# Fitting a minibinder to a DUF4332 domain

Nonpolar side chains, charged groups and exposed backbone lie side by side at this site. A binder must cover the greasy surface while giving any polar group it buries a partner to replace water. The target is a DUF4332 domain-containing protein from unclassified Chloroflexota, and the binder is a helical protein of 74 residues.

Target sequence: MEIVLELVKLSDLARLPGVMGIRARLYYAAGIDSVEKMAGSEPQALLRLTADFVGWTGFEGIPPLPKEVSSTIANARKLPKVVEW

Starting binder: MSKEEMIKLLVKIFDVLFKLKAAPESEKKRLRKELASLAKEALKAGRENPEKFKDLDKEKILKKADKKEREYNQ

The predicted pose of the binder on its target:
């Protein structure tokens, strides 16, 4: 069940513009595992969380930039609900 | 549901996802419904047999998804 749920959640996160591959996996691993959690995120807190996560773990790529974070949160607030778990 | 059937279903979920992201607005509603249906099927099967799919090769499935993403983004 855990792997199935993770992959379904990653697919749902990846509906967000600019969020797929490395970005979806980054957000998920950092604890933002749903569009609803993304929509409820505070931009500076999310920016810090992802930067700390990348720095601590050596996760592939660079942390999201401030405009990317604020845009992603705004898009999450507008995205229609598709998957329920 | 077999492990192989679940793997195909999960890969199909990502395929429909990328098709949805690339689709014209006139098709997005239909593709959202298809995505929701596939996800519901996968989650139902996983809940019915919680131990059966615990050893799925997540990275192999994600590699297939990444390949599909590149195809739709070109």
């Amino acid at each position: 069940m855990e792997i199935v749920l993770e992959l379904v959640k990653l697919s749902d996160l990846a509906r967000l513009p600019g969020v797929m591959g490395i970005r979806a996996r980054l957000y998920y691993a950092a604890g933002i595992d749903s569009v609803e959690k993304m929509a409820g995120s505070e931009p500076q807190a999310l920016l810090r969380l992802t930067a700390d996560f990348v720095g601590w773990t050596g996760f592939e790529g660079i942390p999201p930039l401030p405009k990317e974070v604020s845009s992603t949160i705004a898009n999450a607030r507008k995205l229609p609900k598709v998957v329920e778990w | 549901m077999s492990k192989e059937e679940m793997i195909k279903l999960l890969v199909k979920i990502f395929d429909v996802l990328f098709k949805l992201k690339a689709a014209p607005e006139s098709e997005k509603k239909r593709l959202r419904k298809e995505l929701a249906s596939l996800a519901k099927e996968a989650l139902k099967a996983g809940r019915e047999n919680p131990e059966k799919f615990k050893d799925l090769d997540k990275e192999k499935i994600l590699k297939k998804a990444d390949k599909k993403e590149r195809e739709y983004n070109q």

All structures here are modeled, so every effect on binding is a prediction rather than a measurement. Each variant is built on the running best and compared with it. Substitutions are always in the binder, and target residues are labelled as such.

## Variant 1

What does K21Q/I61N do to the starting design?

Prediction: The variant is far less likely to bind, by the model. K21, in helix 1, hydrogen-bonds to the backbone of target A14 and L16, whereas glutamine only rests against target G21. In helix 4, asparagine gives up the packing of I61 on target L7. The pose shifts, plausibly because polar and nonpolar anchors disappear together. The starting design stays the running best.

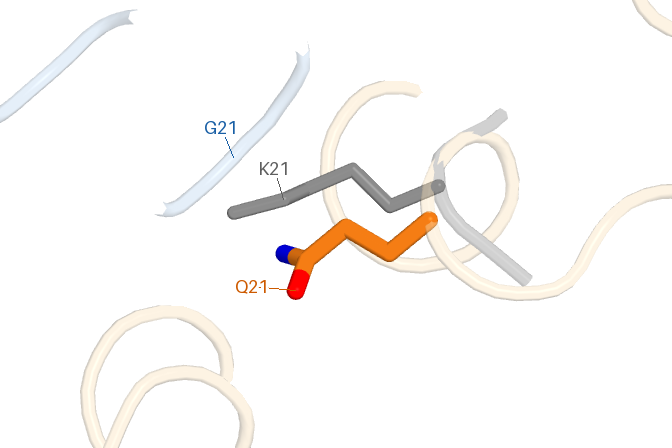
K21Q near target G21, with the old binder laid onto the new pose, the old side chain gray, the new one orange and target residues blue. The close-ups each come from a single predicted structure, whose polar contacts are dashed; only those that persist from model to model count as bonds in the text.

## Variant 2

How does the design respond to L17V/R32E/A65V?

Prediction: Predicted binding is stronger, and all three substitutions carry forward. V17 keeps leucine's contacts with target S11, A14 and R15. E32, in helix 2, holds target V82 but leaves target P80, and V65 has no steady contact. Nearby, L20 gains target R15 and L35 gains target V83. Swapping a positive charge for a negative one may suit the neighborhood of target R15, though no substitution is tested alone.

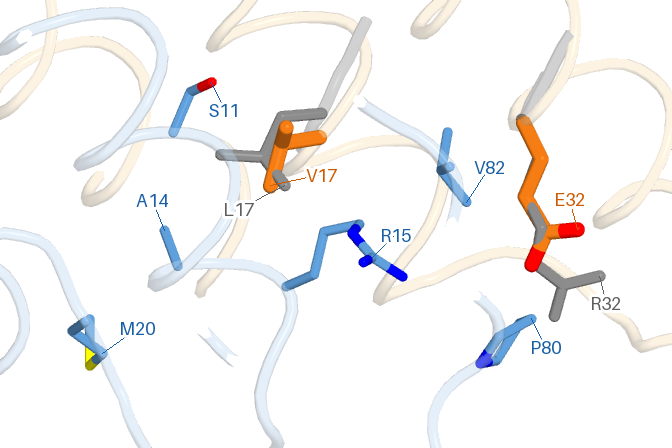
L17V and R32E with target S11, A14, R15, M20, P80 and V82.

## Variant 3

What follows from P50I/K58G/D66Y?

Prediction: The predicted effect is negative, so variant 2 remains the running best. In helix 4, G58 cannot make lysine's salt bridge to target E6, and Y66 trades a salt bridge to target R25 for packing on target G21. Position 50 loses its backbone hydrogen bond to target M1. E59 picks up target R25, apparently without making up for these losses.

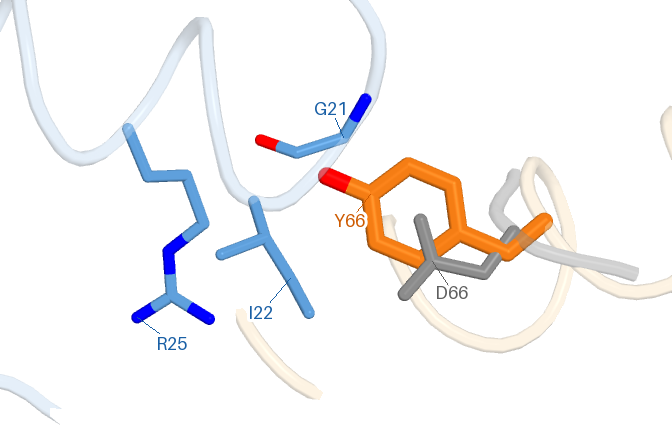
D66Y with target G21, I22 and R25.

## Variant 4

How does R47N/F53Y/L56S/L62I compare?

Prediction: Predicted binding is about the same, and the running best stands. N47 still meets target M1, and Y53 still covers target V4. The loop residue S56 lets go of target I3, while I62 keeps target R25 but loses target L7. K58 now packs on both vacated residues, which may compensate.

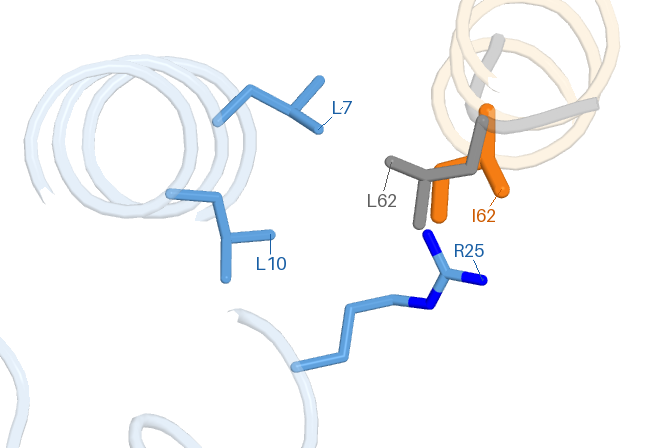
L62I with target L7, L10 and R25.

## Variant 5

What is the effect of L10M/E69K?

Prediction: This variant is predicted to bind worse and is set aside. M10, in helix 1, reaches target V8 as well as target L7, but F14 loses its own contact with target L7. K69, in helix 4, still packs on target M20 but lacks glutamate's hydrogen bond to the backbone of target G21. Either the disturbed packing or the charge reversal could be responsible.

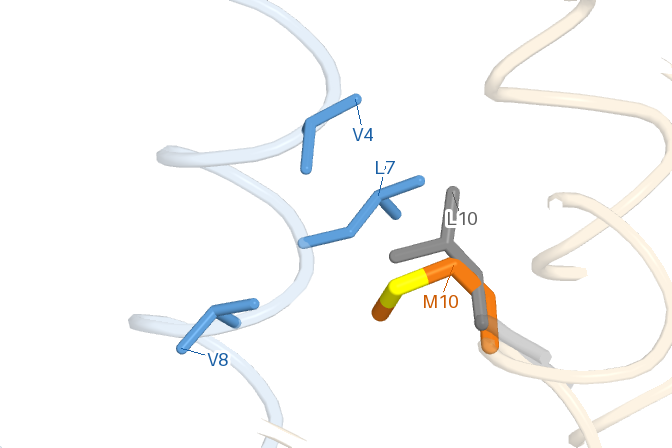
L10M with target V4, L7 and V8.

## Variant 6

Where does L62V/D66N leave the design?

Prediction: The variant is level by the score, leaving the running best in place. The shorter V62 loses target L7, and neutral N66 cannot form a salt bridge with target R25. E59 forms one instead, suggesting that this arginine needs no particular partner. The lost bridge alone is therefore an unlikely explanation for variant 3.

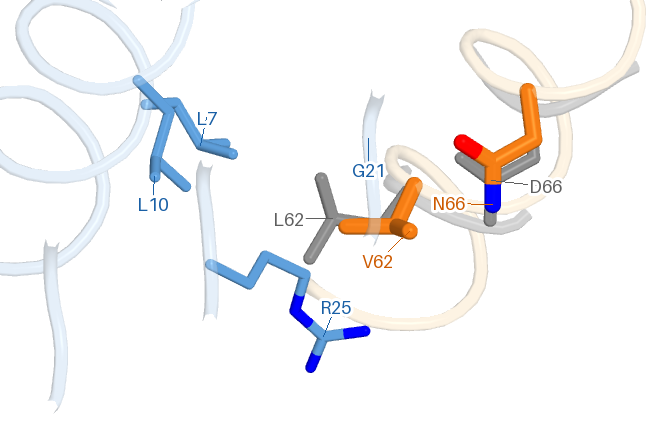
L62V and D66N with target L7, L10, G21 and R25.

## Variant 7

What happens with A36P/N73V?

Prediction: The variant is inferior by the score and is dropped. P36 touches target V82 as alanine does, and V73, near the binder's end, gains packing on target M20. However, E32 loses target V82, L35 loses target V83, and L20 loses target R15. Proline lacks the backbone NH that a helix needs, so it may distort helix 2 and displace its neighbors.

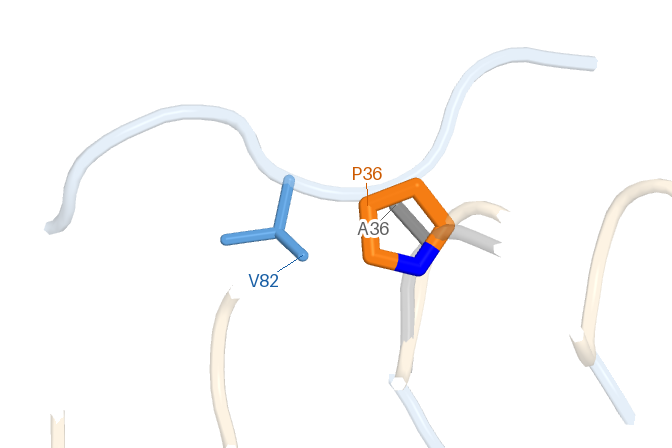
A36P with target V82.

## Variant 8

How does L10R/D66Q fare?

Prediction: Predicted binding is much weaker, so neither substitution is kept. R10 packs on target L7 and V8 and hydrogen-bonds to the backbone of target L7, while F14 again loses that leucine. Q66 gives up the bridge to target R25. Since a similar loss is tolerated in variant 6, the likelier cost is placing a charge among nonpolar side chains.

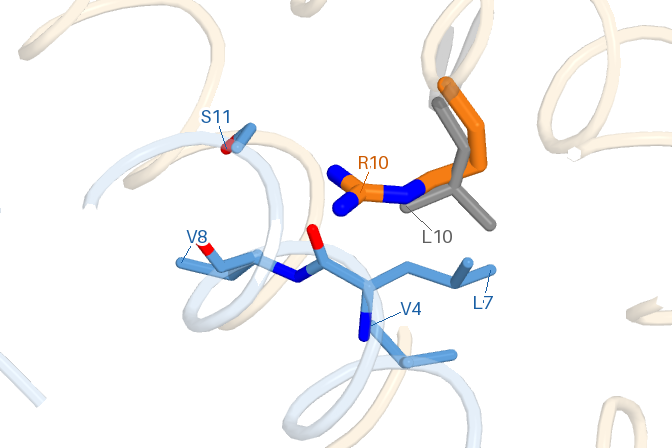
L10R with target V4, L7, V8 and S11.

## Variant 9

What does L35Y/A36V/G46Y bring to helix 2?

Prediction: The design is less likely to bind, by the model, and variant 2 stays the running best. Y35 keeps leucine's packing and adds hydrogen bonds to target S11 and D12. V36 stays on target V82, and Y46 reaches target E2 and V4. Meanwhile, L20, L43 and R47 lose target R15, W85 and M1, respectively. Enlarging three side chains together may crowd this face, but the contacts single out no culprit.

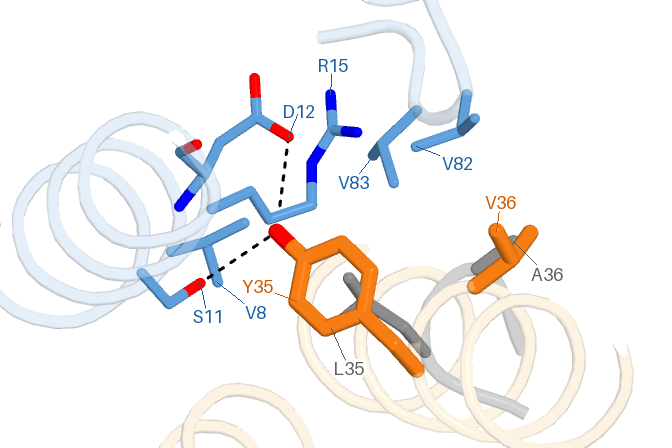
L35Y and A36V with target V8, S11, D12, R15, V82 and V83.

## Variant 10

What changes with L43F/F53L?

Prediction: The predicted effect is neutral, and the pair is not adopted. F43, in helix 2, adds target M1, V4 and V83 to leucine's contacts with target L5, V8 and W85. L53, in helix 3, withdraws from target V4, and P50 loses its backbone hydrogen bond to target M1. The gains and losses may cancel.

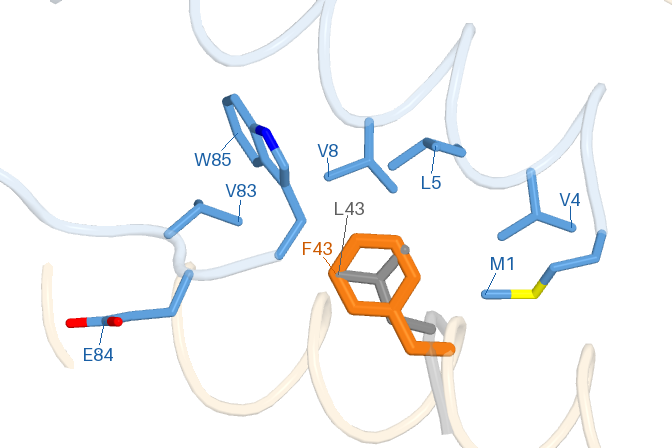
L43F with target M1, V4, L5, V8, V83, E84 and W85.

## Variant 11

What is expected of V17N/K21W/A36D/E69V?

Prediction: The variant is predicted to bind far worse and is discarded. W21 loses lysine's hydrogen bonds to the backbone of target A14, L16 and V19, and V69 loses the bond to target G21. N17 bonds to the backbone of target S11 but stops packing on target A14. D36 sets a charge against nonpolar target V82. Several of these mismatches probably add up.

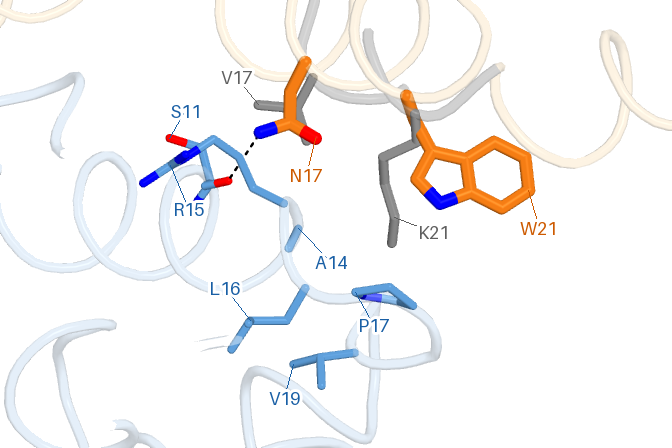
K21W and V17N with target S11, A14, R15, L16, P17 and V19.

## Variant 12

How does K21Y/L62V affect the interface?

Prediction: Predicted binding is weaker, so the running best holds. Y21 hydrogen-bonds to the backbone of target A14, L16 and M20 and packs more widely than lysine. V62 loses target L7, as it does without apparent harm in variant 6, so suspicion falls on the tyrosine. A neutral hydroxyl may serve backbone carbonyls less well than lysine's charged amino group.

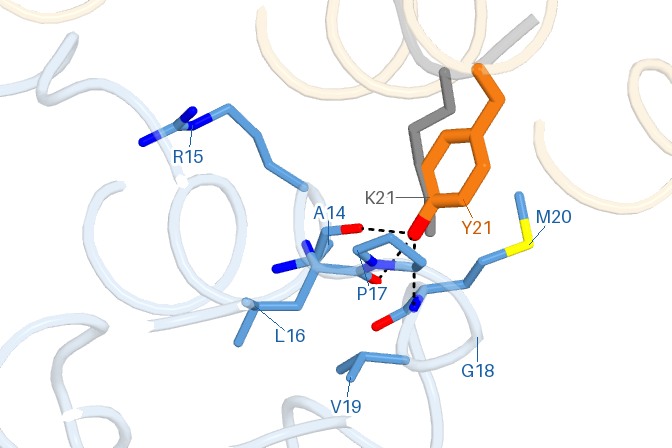
K21Y with target A14, R15, L16, P17, G18, V19 and M20.

## Variant 13

What results from F14L/A36I/K54R/E69K?

Prediction: The predicted effect is strongly negative, and nothing carries forward. F14 spans target L7, L10 and S11, but leucine retains only the serine. K69 again lacks the bond to target G21, and L62 and D66 both lose target R25. I36 stays on target V82, and R54 merely grazes target I3, as lysine does. Losing the ring is a plausible cost, though it is not isolated.

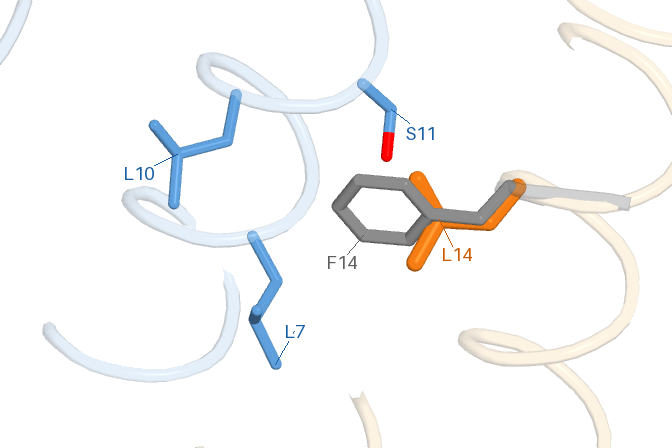
F14L with target L7, L10 and S11.

## Variant 14

What does G46N/L62R do?

Prediction: The variant is superior by the score and becomes the running best. Where glycine only brushes target M1, N46 hydrogen-bonds to target E2 and packs on target V4. L10 also gains target V4, although R47 and P50 lose target M1. R62 leaves target L7 and lies against target R25, a pairing of like charges that does not readily explain the gain. N46 offers the clearer rationale, but the two are tested only together.

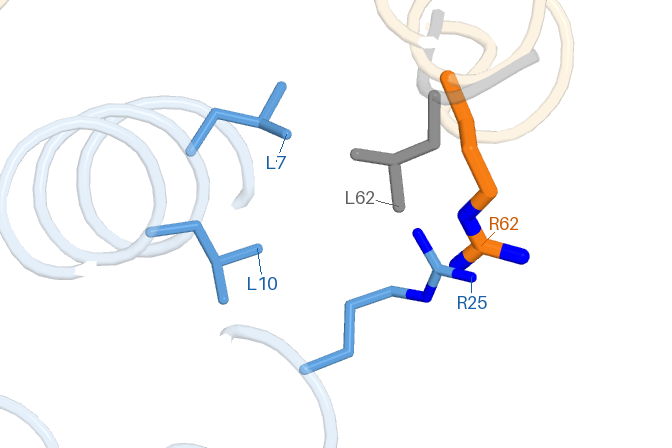
L62R with target L7, L10 and R25.

## Variant 15

How does L20R/L35Y/E71K/N73P perform?

Prediction: This design is more likely to bind, by the model, and all four substitutions are kept. Y35 again adds hydrogen bonds to target S11 and D12 while packing on target R15, V82 and V83. R20 gives up leucine's contact with target R15, which now forms a salt bridge with E32, and F18 gains target M20. K71 and P73 have no steady contacts. The same tyrosine appears in variant 9, so the accompanying substitutions seem to matter.

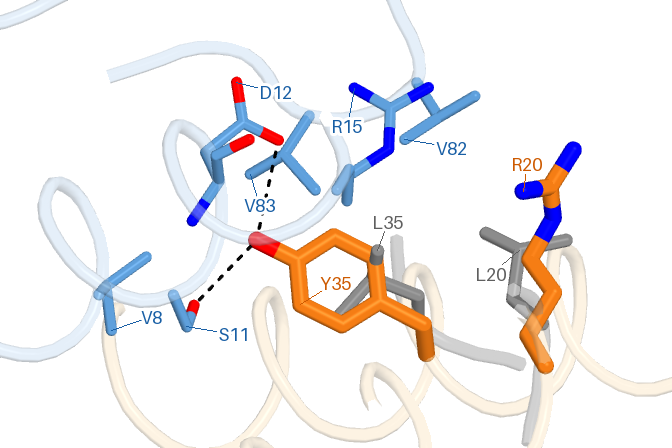
L35Y and L20R with target V8, S11, D12, R15, V82 and V83.

## Variant 16

What is the consequence of Y35F/Q74R?

Prediction: Predicted binding is essentially unchanged, and variant 15 stays the running best. F35 loses the hydrogen bonds but packs on target S11, D12, R15, V82 and V83. The terminal residue only skims the target, whether glutamine or arginine. This suggests that tyrosine's hydroxyl adds little, perhaps because its bonds merely replace those to water.

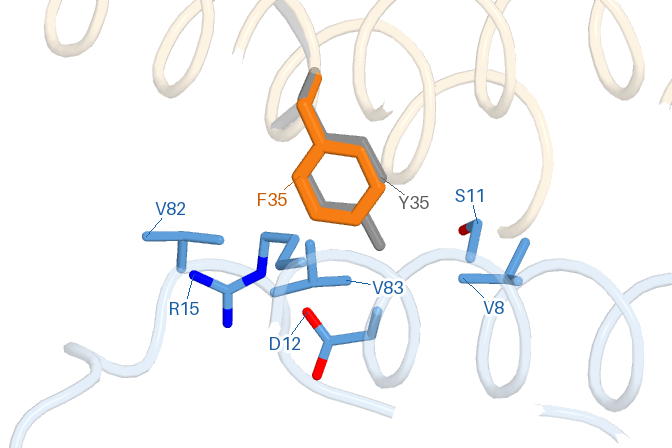
Y35F with target V8, S11, D12, R15, V82 and V83.

## What this target wants

The overall best is variant 15, which carries L17V/L20R/R32E/L35Y/G46N/L62R/A65V/E71K/N73P. It is predicted to bind far better than the start, with a confidently modeled interface.

Final binder: MSKEEMIKLLVKIFDVVFKRKAAPESEKKRLEKEYASLAKEALKANRENPEKFKDLDKEKIRKKVDKKERKYPQ

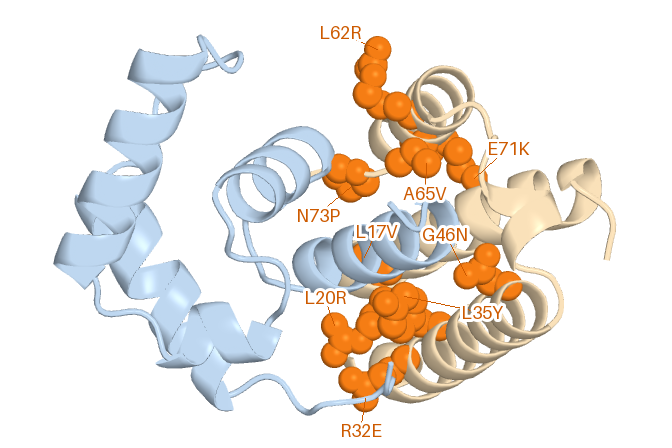
The final complex, with the target pale blue, the binder pale orange and side chains that differ from the start as orange spheres.

The predictions favor nonpolar cover for the target's first helix: L10 and I61 on target L7, the F14 ring across target L7, L10 and S11, and a compact V17 by target A14. Along helix 2, they favor alanine at 36 against target V82, accept either tyrosine or phenylalanine at 35, and allow leucine or phenylalanine at 43 over target L5 and V8.

Among polar groups, the favored designs keep K21 on the target backbone around A14 to V19, E69 on the backbone of target G21, and K58 by target E6. They add E32 beside target R15 and N46 beside target E2. Positions 62 and 66, near target R25, appear more forgiving.

The predictions disfavor variants that replace K21 or E69, shrink F14, put methionine or arginine at 10, or change A36. Because every variant combines substitutions, these preferences are inferences, and extra contacts alone do not ensure stronger predicted binding.